A phenylalanine, exposed on a strand and surrounded by small and aliphatic side chains, marks the site on this target, a GNAT family N-acetyltransferase from Streptomyces. The binder is a 91-residue minibinder. Every structure and outcome here reflects a computed view of the interface, and none comes from a measurement.

Target sequence: MRSGIALRRQIHGHLKNHQGLVLVVAYERGTAVGFGYAFPCSAEHWFGPDLIGGVPEGARTQRLMGLCELAVRPPWQARGIGTQIHTTLINAINPQWSSLLALPSNHRCQDLYTRLGYQHAGQYRNTADGPAFDLLLLRVDHP

Starting binder: MTKEEKKELKKIAKEILKLVKEMKEVIRAGKGFGNYSDEDFLKQVYLLVAAHYVFGVMGERPDFDAENLTEEDLKYVEKKVKKFIKKLDEE

Modelled complex:
Amino acid sequence: MRSGIALRRQIHGHLKNHQGLVLVVAYERGTAVGFGYAFPCSAEHWFGPDLIGGVPEGARTQRLMGLCELAVRPPWQARGIGTQIHTTLINAINPQWSSLLALPSNHRCQDLYTRLGYQHAGQYRNTADGPAFDLLLLRVDHP
Amino acid sequence: MTKEEKKELKKIAKEILKLVKEMKEVIRAGKGFGNYSDEDFLKQVYLLVAAHYVFGVMGERPDFDAENLTEEDLKYVEKKVKKFIKKLDEE
């Protein structure tokens, strides 16, 4: 019997500041196994005054997606599901650039984003006393 | 911010607080990202999406990890969201 991964899009555009937010949930035989969500955003909002001067001009002026979370439950990791979720988000939002924050210590996520072509573009902290995150940036090639 | 926007944000913030309480119990029961039920997994998904949005309104981004969500992360979200609700009520 053939098993497969079903990807479902859910669009949450209820609030004016995050219009066009897309949630993707991945299912295998009815079990939710992974998710990701992202939204189109302005460079001013996403990067803020501290980081915007250090990113490529295209990321400041073209269509940008902020990738907020992407995770696959451990029993289903290493099966390409994370890539499928990412591709589904890209296709739904149609950005020219994608950006995310990742903890340096989260090696599995860093490896995934490296394989997807993301580059490091700086570091970000929510608060002065909080953890530092790597700012990752991808120029999206057309299919 | 309009009165309608404040009302909607307050509703979402209260939903976050409800989900925080539920997820604390899930984590205290020894469950985690790899062995959540479908219901608990989707509760975490909605919690993270809603929290990310509300933190964005506050000019902040969440700094938790979906694969390793802890009770400490949930307490932090709860504290920030309660403060946000109080600020909405004062405005």

That phenylalanine is the target's F35. At the start, the binder meets it with F41 and V45 from its second helix and with F33 and A66 from the loops on either side.

## Mutant 1: F33Q and F41M

As a variant of the starting design, F33Q with F41M is predicted to bind more weakly. In its loop, the binder's F33 lies against the target's F35, A71, V72, R73 and P74. Glutamine keeps only the backbone hydrogen bond to R73. M41 touches the same target residues as F41: A32, G34, F35 and R73. Losing the ring at 33 is the likelier cause, though the changes are not separated. The starting design stays.

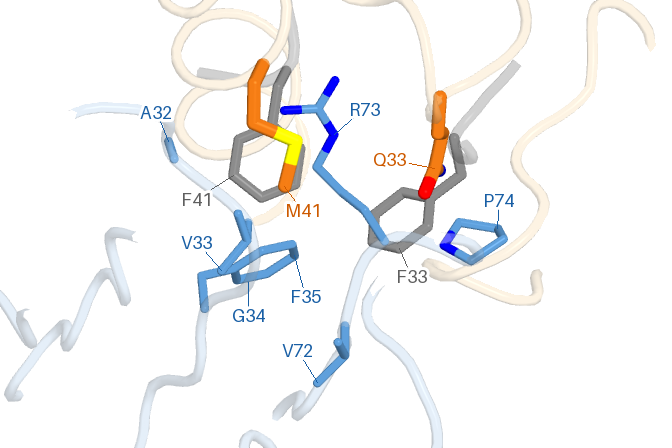
F33Q and F41M beside the target's F35, R73 and P74, with old side chains gray, new ones orange and target residues blue. Here and below, any dashes link polar atoms that lie close in one sampled model; the text follows the consensus of the predictions, so the two can differ.

## Mutant 2: L9R and F33K

Introduced together, L9R and F33K lower the predicted affinity. Position 9, in the binder's first helix, has no lasting contact with either side chain. K33 only grazes the target's P74, giving up both the packing and the hydrogen bond to R73. A lysine probably suits this largely nonpolar patch poorly, especially beside an arginine, although L9R may contribute. Neither change is kept.

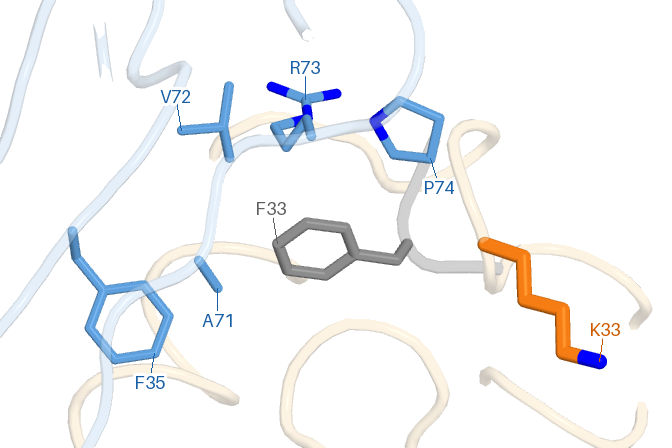
F33K near the target's F35, A71, V72, R73 and P74.

## Mutant 3: D38E and L42I

With D38E and L42I, predicted binding moves downward. Both sit in the second helix. The binder's D38 hydrogen bonds to the backbone of the target's A32, while the longer E38 merely brushes G30, T31 and A32. Position 42 trades glancing contact with the target's V25 and Y27 for glancing contact with A32. The lost hydrogen bond may matter, but either change could be responsible, and both are dropped.

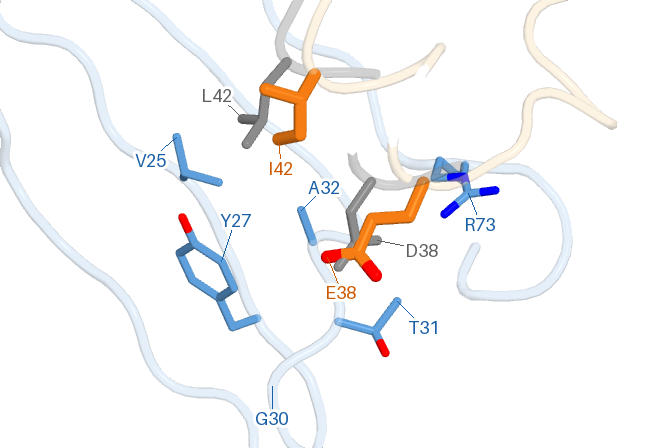
D38E and L42I near the target's V25, Y27, G30, T31 and A32.

## Mutant 4: D38Q

D38Q gives a predicted gain in affinity. Glutamine keeps the hydrogen bond to the target's A32 backbone and also reaches the backbone of G30. It is as long as glutamate, but its neutral amide can donate hydrogen bonds as well as accept them, which plausibly suits an exposed stretch of main chain. This mutant becomes the best design so far.

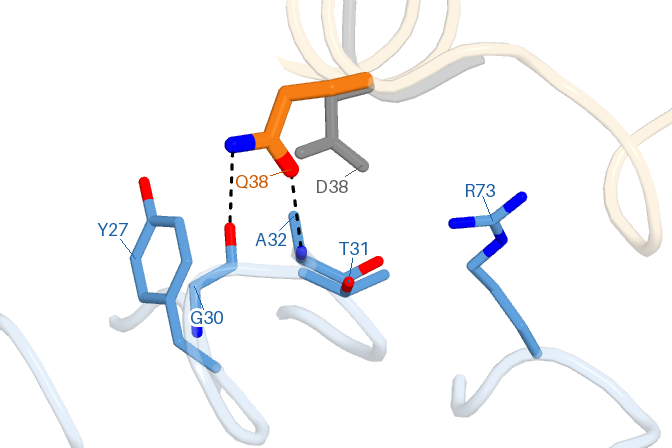
D38Q beside the target's G30, T31 and A32.

## Mutant 5: E67K

As a variant of the best design so far, E67K is a weaker predicted binder. The binder's E67, in the loop after the second helix, forms a salt bridge with the target's R108 and a hydrogen bond with Q77. Lysine loses both and brings a positive charge close to R108. Turning attraction into repulsion is the natural explanation, and E67 stays.

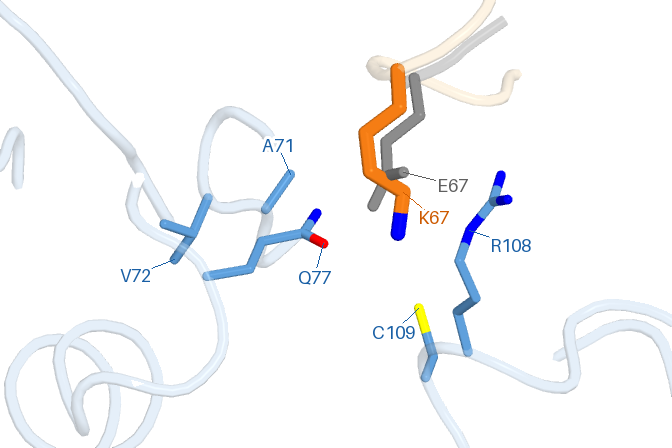
E67K near the target's Q77 and R108.

## Mutant 6: A66M

Introduced into the same loop, A66M severely compromises predicted affinity. The binder's A66 rests its methyl group on the target's F35. Methionine touches F35, E69 and A71, while the binder's V49 loses the target's L21. Touching more residues does not help here, perhaps because a long side chain keeps the loop from settling close. Alanine is retained.

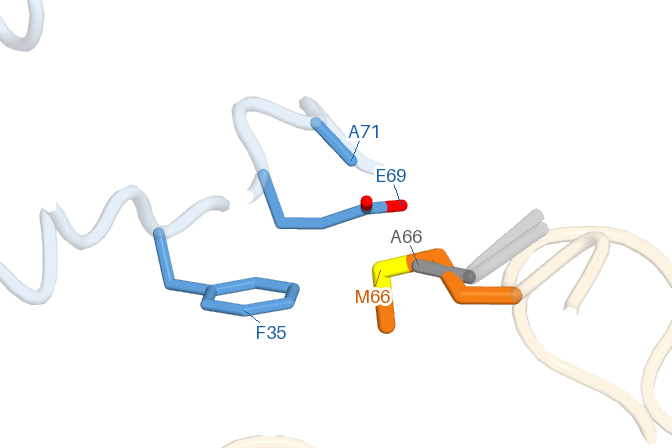
A66M against the target's F35, E69 and A71.

## Mutant 7: A66L

For A66L, the direction of predicted binding is steeply downward. The complex cannot be placed reliably, so there are no new contacts to compare with alanine's fit on the target's F35. Together with the methionine result, this suggests too little room for a larger hydrophobic group. The change is discarded.

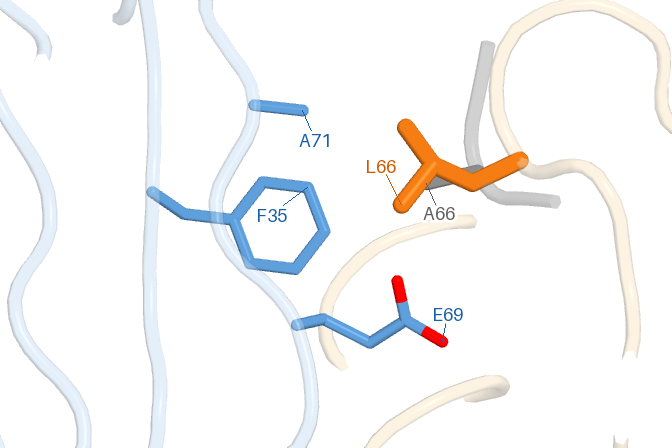
A66L with the target's F35, E69 and A71.

## Mutant 8: D63Q

D63Q brings a gain in predicted affinity. The binder's D63, also in this loop, hydrogen bonds to the target's N126 and leans on F133. Glutamine hydrogen bonds to the target's E69 and to the backbone of C68 and L101, lies against L101, Y124 and F133, and holds N126 through its own backbone. The binder's L48 also settles against the target's Y37 and E69.

A longer, neutral side chain seems to fit this partly hydrophobic recess, and it can donate a hydrogen bond to E69, which an aspartate would tend to repel. The best design so far now carries D38Q and D63Q.

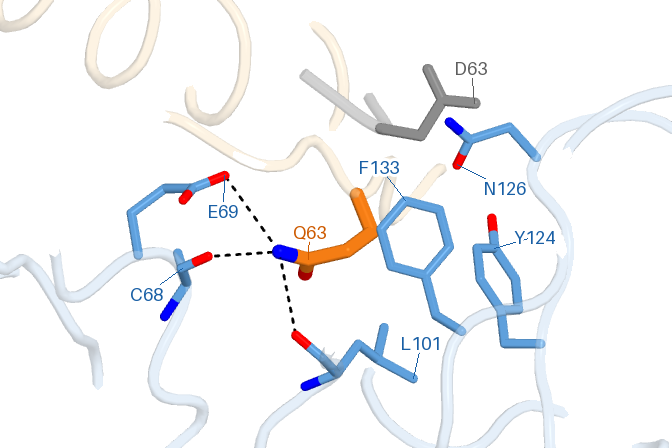
D63Q among the target's C68, E69, L101, Y124, N126 and F133.

## Mutant 9: L9I

The L9I variant is expected to bind about as well as the best design so far. In that design the binder's L9 touches the target's L15, and isoleucine makes no persistent contact. This contact from the first helix appears dispensable. With nothing gained, L9 stays.

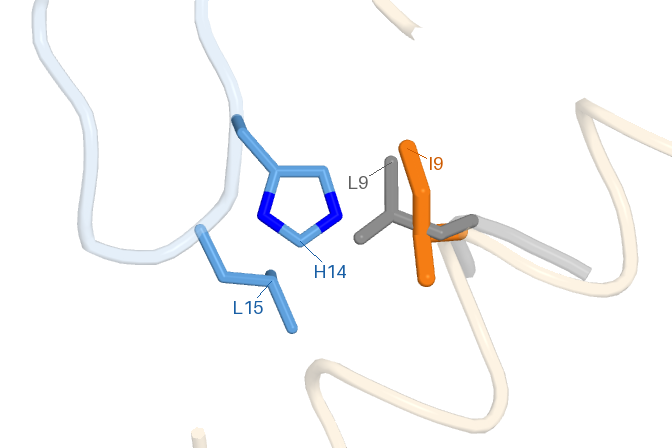
L9I near the target's H14 and L15.

## Mutant 10: R61M and F64I

Introduced as a pair, R61M and F64I reduce predicted affinity. The binder's R61, in the loop, hydrogen bonds to the backbone of the target's W46, lies along W46, L101 and Y124, and bonds to Y124 through its own backbone. Methionine keeps only the packing on W46. Position 64 is at most in light contact with the target either way. The binder's Q63 also loses its bonds to the target's C68 and L101, suggesting a shifted loop, but the blame cannot be divided. Neither change is kept.

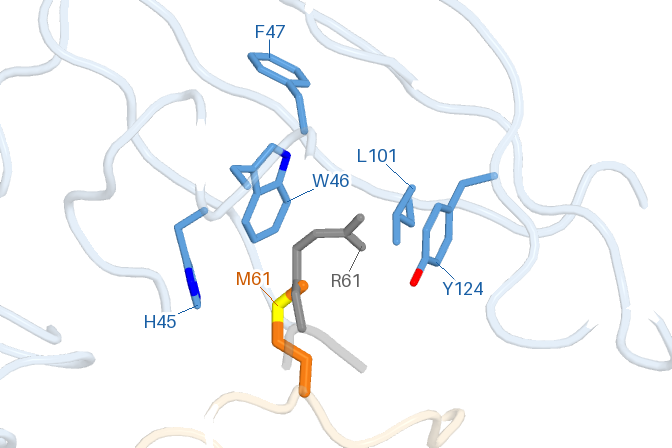
R61M beside the target's W46, L101 and Y124.

## Mutant 11: E5D

With E5D, predicted binding moves in neither direction. The binder's E5, in the first helix, touches the target's L15, while the shorter aspartate just skims N17. This edge of the interface seems to contribute little, and E5 is retained.

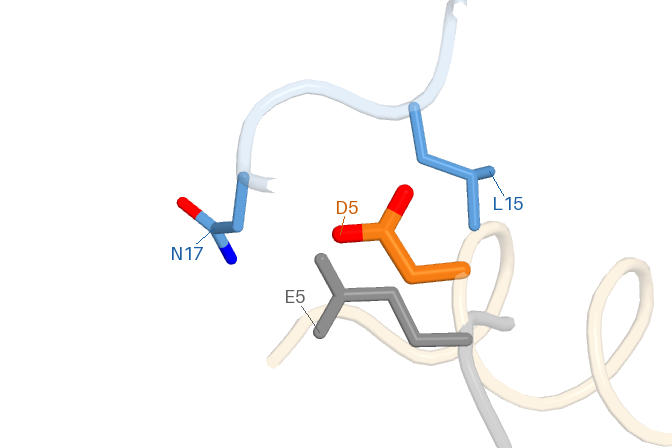
E5D near the target's L15 and N17.

## Mutant 12: F64L

F64L gives a predicted loss of affinity. The binder's F64 only grazes the target's E69, N126 and F133, and leucine grazes E69, so direct contacts explain little. Elsewhere, the binder's L48 slips from the target's Y37 and E69 toward F35, and R61 loses its backbone bond to the target's Y124. The ring may help shape the binder's own loop, which would also fit the result with F64I. F64 stays.

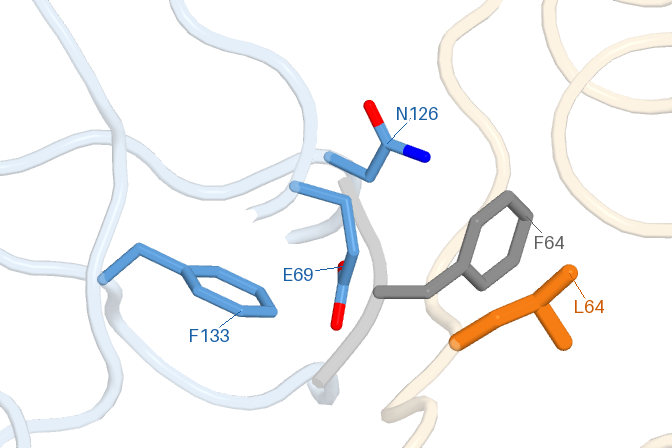
F64L near the target's E69, N126 and F133.

## Mutant 13: A66F

As a variant of the best design so far, A66F is a far weaker predicted binder. Alanine here sits on the target's F35 and makes a backbone hydrogen bond to E69. Phenylalanine touches F35 and A71 but loses that bond, and the binder's F33 comes off the target's F35. Methionine, leucine and phenylalanine all fare badly, so size is the likely problem. A66 remains.

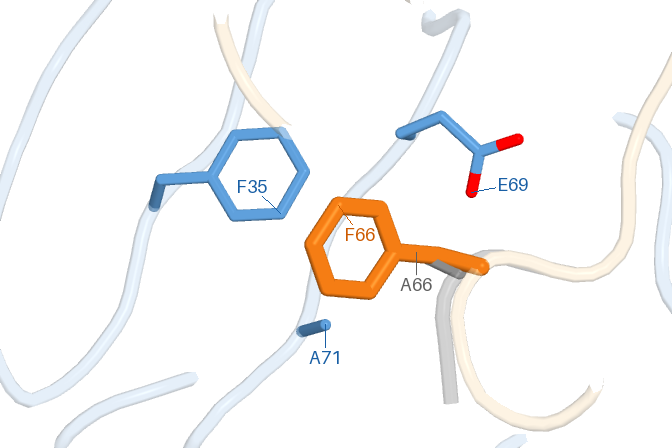
A66F against the target's F35, E69 and A71.

## Mutant 14: Y36M and P62Y

Introduced together, Y36M and P62Y improve predicted affinity. Loop position 36 bonds to the target's R73 through its backbone, and methionine preserves this. The binder's P62 only brushes the target's Y124 and N126, whereas tyrosine lies against N126, a contact that the binder's Y76 gives up. The binder's Y53 gains packing and a hydrogen bond with the target's N17, while Q63 loses its bond to the target's L101.

A ring against the asparagine is a plausible benefit, but neither change is tested alone. Both join D38Q and D63Q in the best design so far.

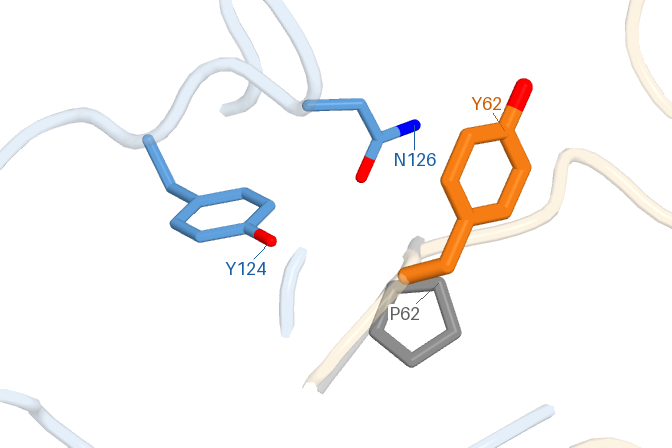
P62Y beside the target's Y124 and N126.

## Mutant 15: V49P and V57R

For V49P with V57R, predicted binding stays level. The binder's V49, in the second helix, touches the target's L21, L23 and Y37, and proline keeps only Y37. Position 57 has no lasting contact before or after. The binder's Q38 also loses the target's G30, and Y53 loses N17. The contacts do not explain why these losses, and a proline within a helix, cost so little. The pair is not adopted.

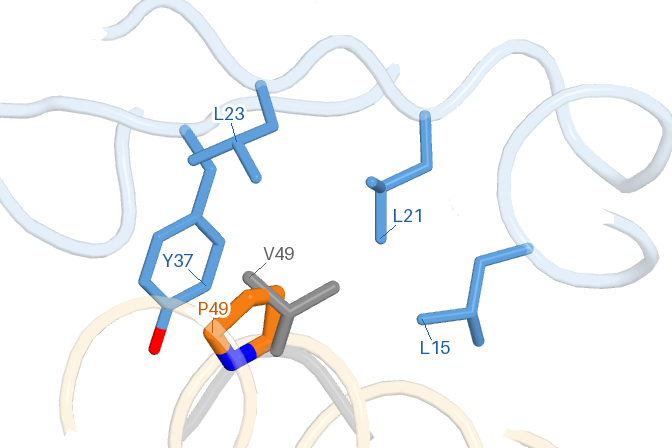
V49P near the target's L21, L23 and Y37.

## Mutant 16: V49A and R61F

V49A with R61F comes out at predicted parity. Like proline, alanine at 49 retains only the target's Y37. F61 gives up arginine's hydrogen bond to the target's W46, but packs against W46, L101 and Y124 and keeps the backbone bond to Y124. Broad contact with these residues may matter more than charge, although the paired changes could offset each other. The best design so far is unchanged.

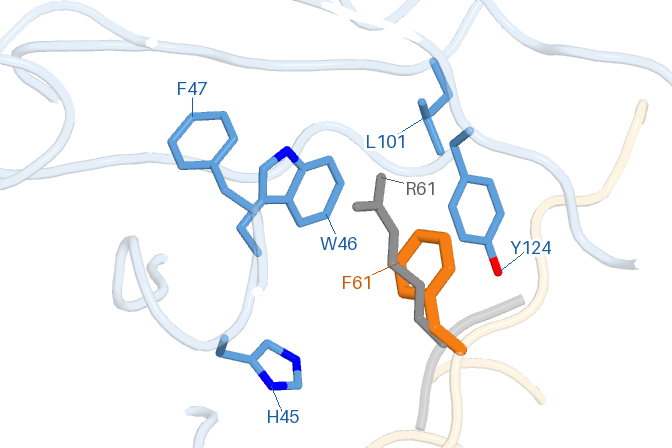
R61F among the target's W46, L101 and Y124.

## Mutant 17: F41Y and Y46Q

The variant carrying F41Y and Y46Q is predicted to bind more weakly. Both lie in the second helix. Y41 still touches the target's A32, F35 and R73 but no longer G34. The binder's Y46 rests on the target's H12, and glutamine loses that contact. The added hydroxyl may disturb a close fit at 41, or the missing ring at 46 may be the cause. Both changes are dropped.

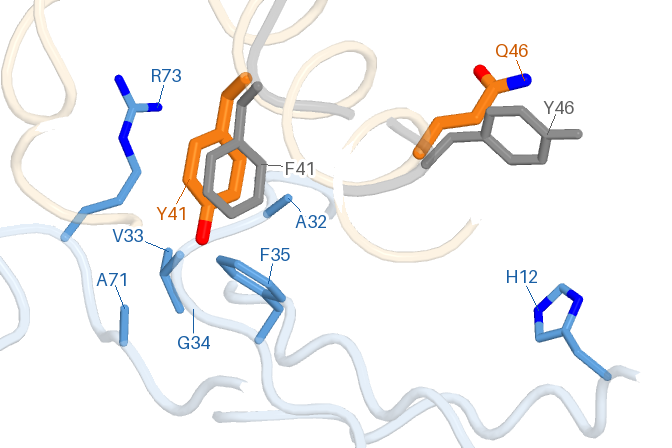
F41Y and Y46Q near the target's H12, A32, G34, F35 and R73.

## Mutant 18: E5F and L42A

Introduced into the binder, E5F and L42A leave predicted affinity about the same. Position 5 skims the target's N17 with either side chain. The binder's L42 lightly touches the target's V25, Y27 and A32, and alanine falls out of contact. Both positions appear peripheral, and neither change is kept.

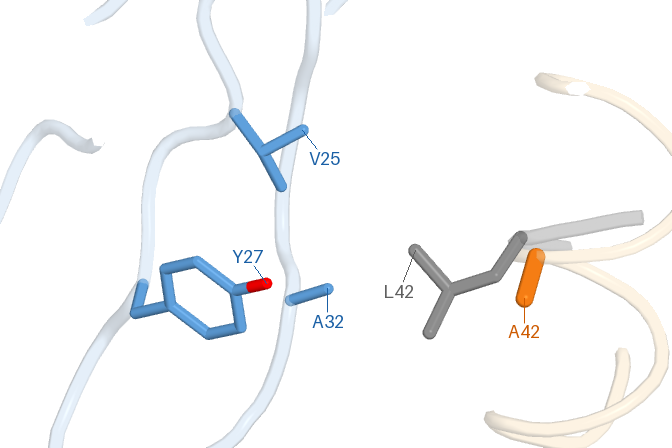
L42A near the target's V25, Y27 and A32.

## What this target wants

The best design overall is mutant 14, carrying Y36M, D38Q, P62Y and D63Q. It is predicted to bind far better than the starting design, with a confidently modelled interface.

Final binder: MTKEEKKELKKIAKEILKLVKEMKEVIRAGKGFGNMSQEDFLKQVYLLVAAHYVFGVMGERYQFDAENLTEEDLKYVEKKVKKFIKKLDEE

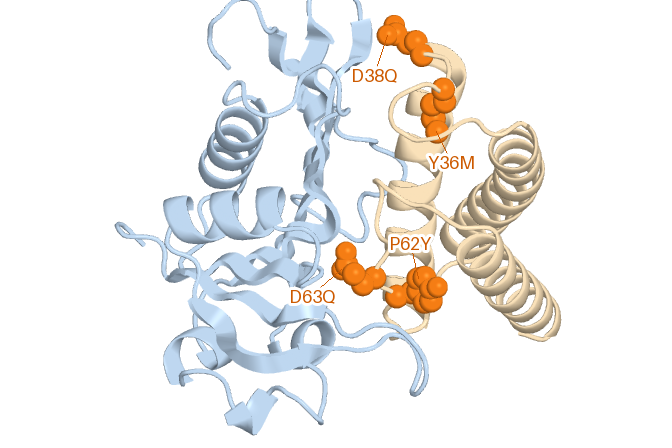
The whole final complex, with the target pale blue, the binder pale orange and the side chains that differ from the start as orange spheres.

The predictions favor a hydrophobic cover over the target's F35, made by the binder's F33, F41, V45 and A66. Phenylalanine is preferred at 33 and 41, though replacements are tested only in pairs, and 66 should stay small. The binder's L48, V49 and H52 extend the interface over the target's Y37, while Y46 and Y53 meet the target's H12 and N17.

Among polar residues, the predictions favor glutamine at binder position 38, facing the target's backbone at G30 and A32, and at 63, reaching toward the target's C68, L101, Y124 and F133. They favor an acid at 67, opposite the target's R108. Position 61 appears to need broad contact with the target's W46 and Y124, from arginine or perhaps phenylalanine. Y62 and M36 are favored as a pair, and F64 is worth keeping despite its slight contact.

Binder positions 5, 9, 42, 49 and 57 tolerate some substitutions with no predicted gain. The predictions argue against a polar residue at 33, a positive charge at 67, an aliphatic replacement at 64 and, most strongly, bulk at 66.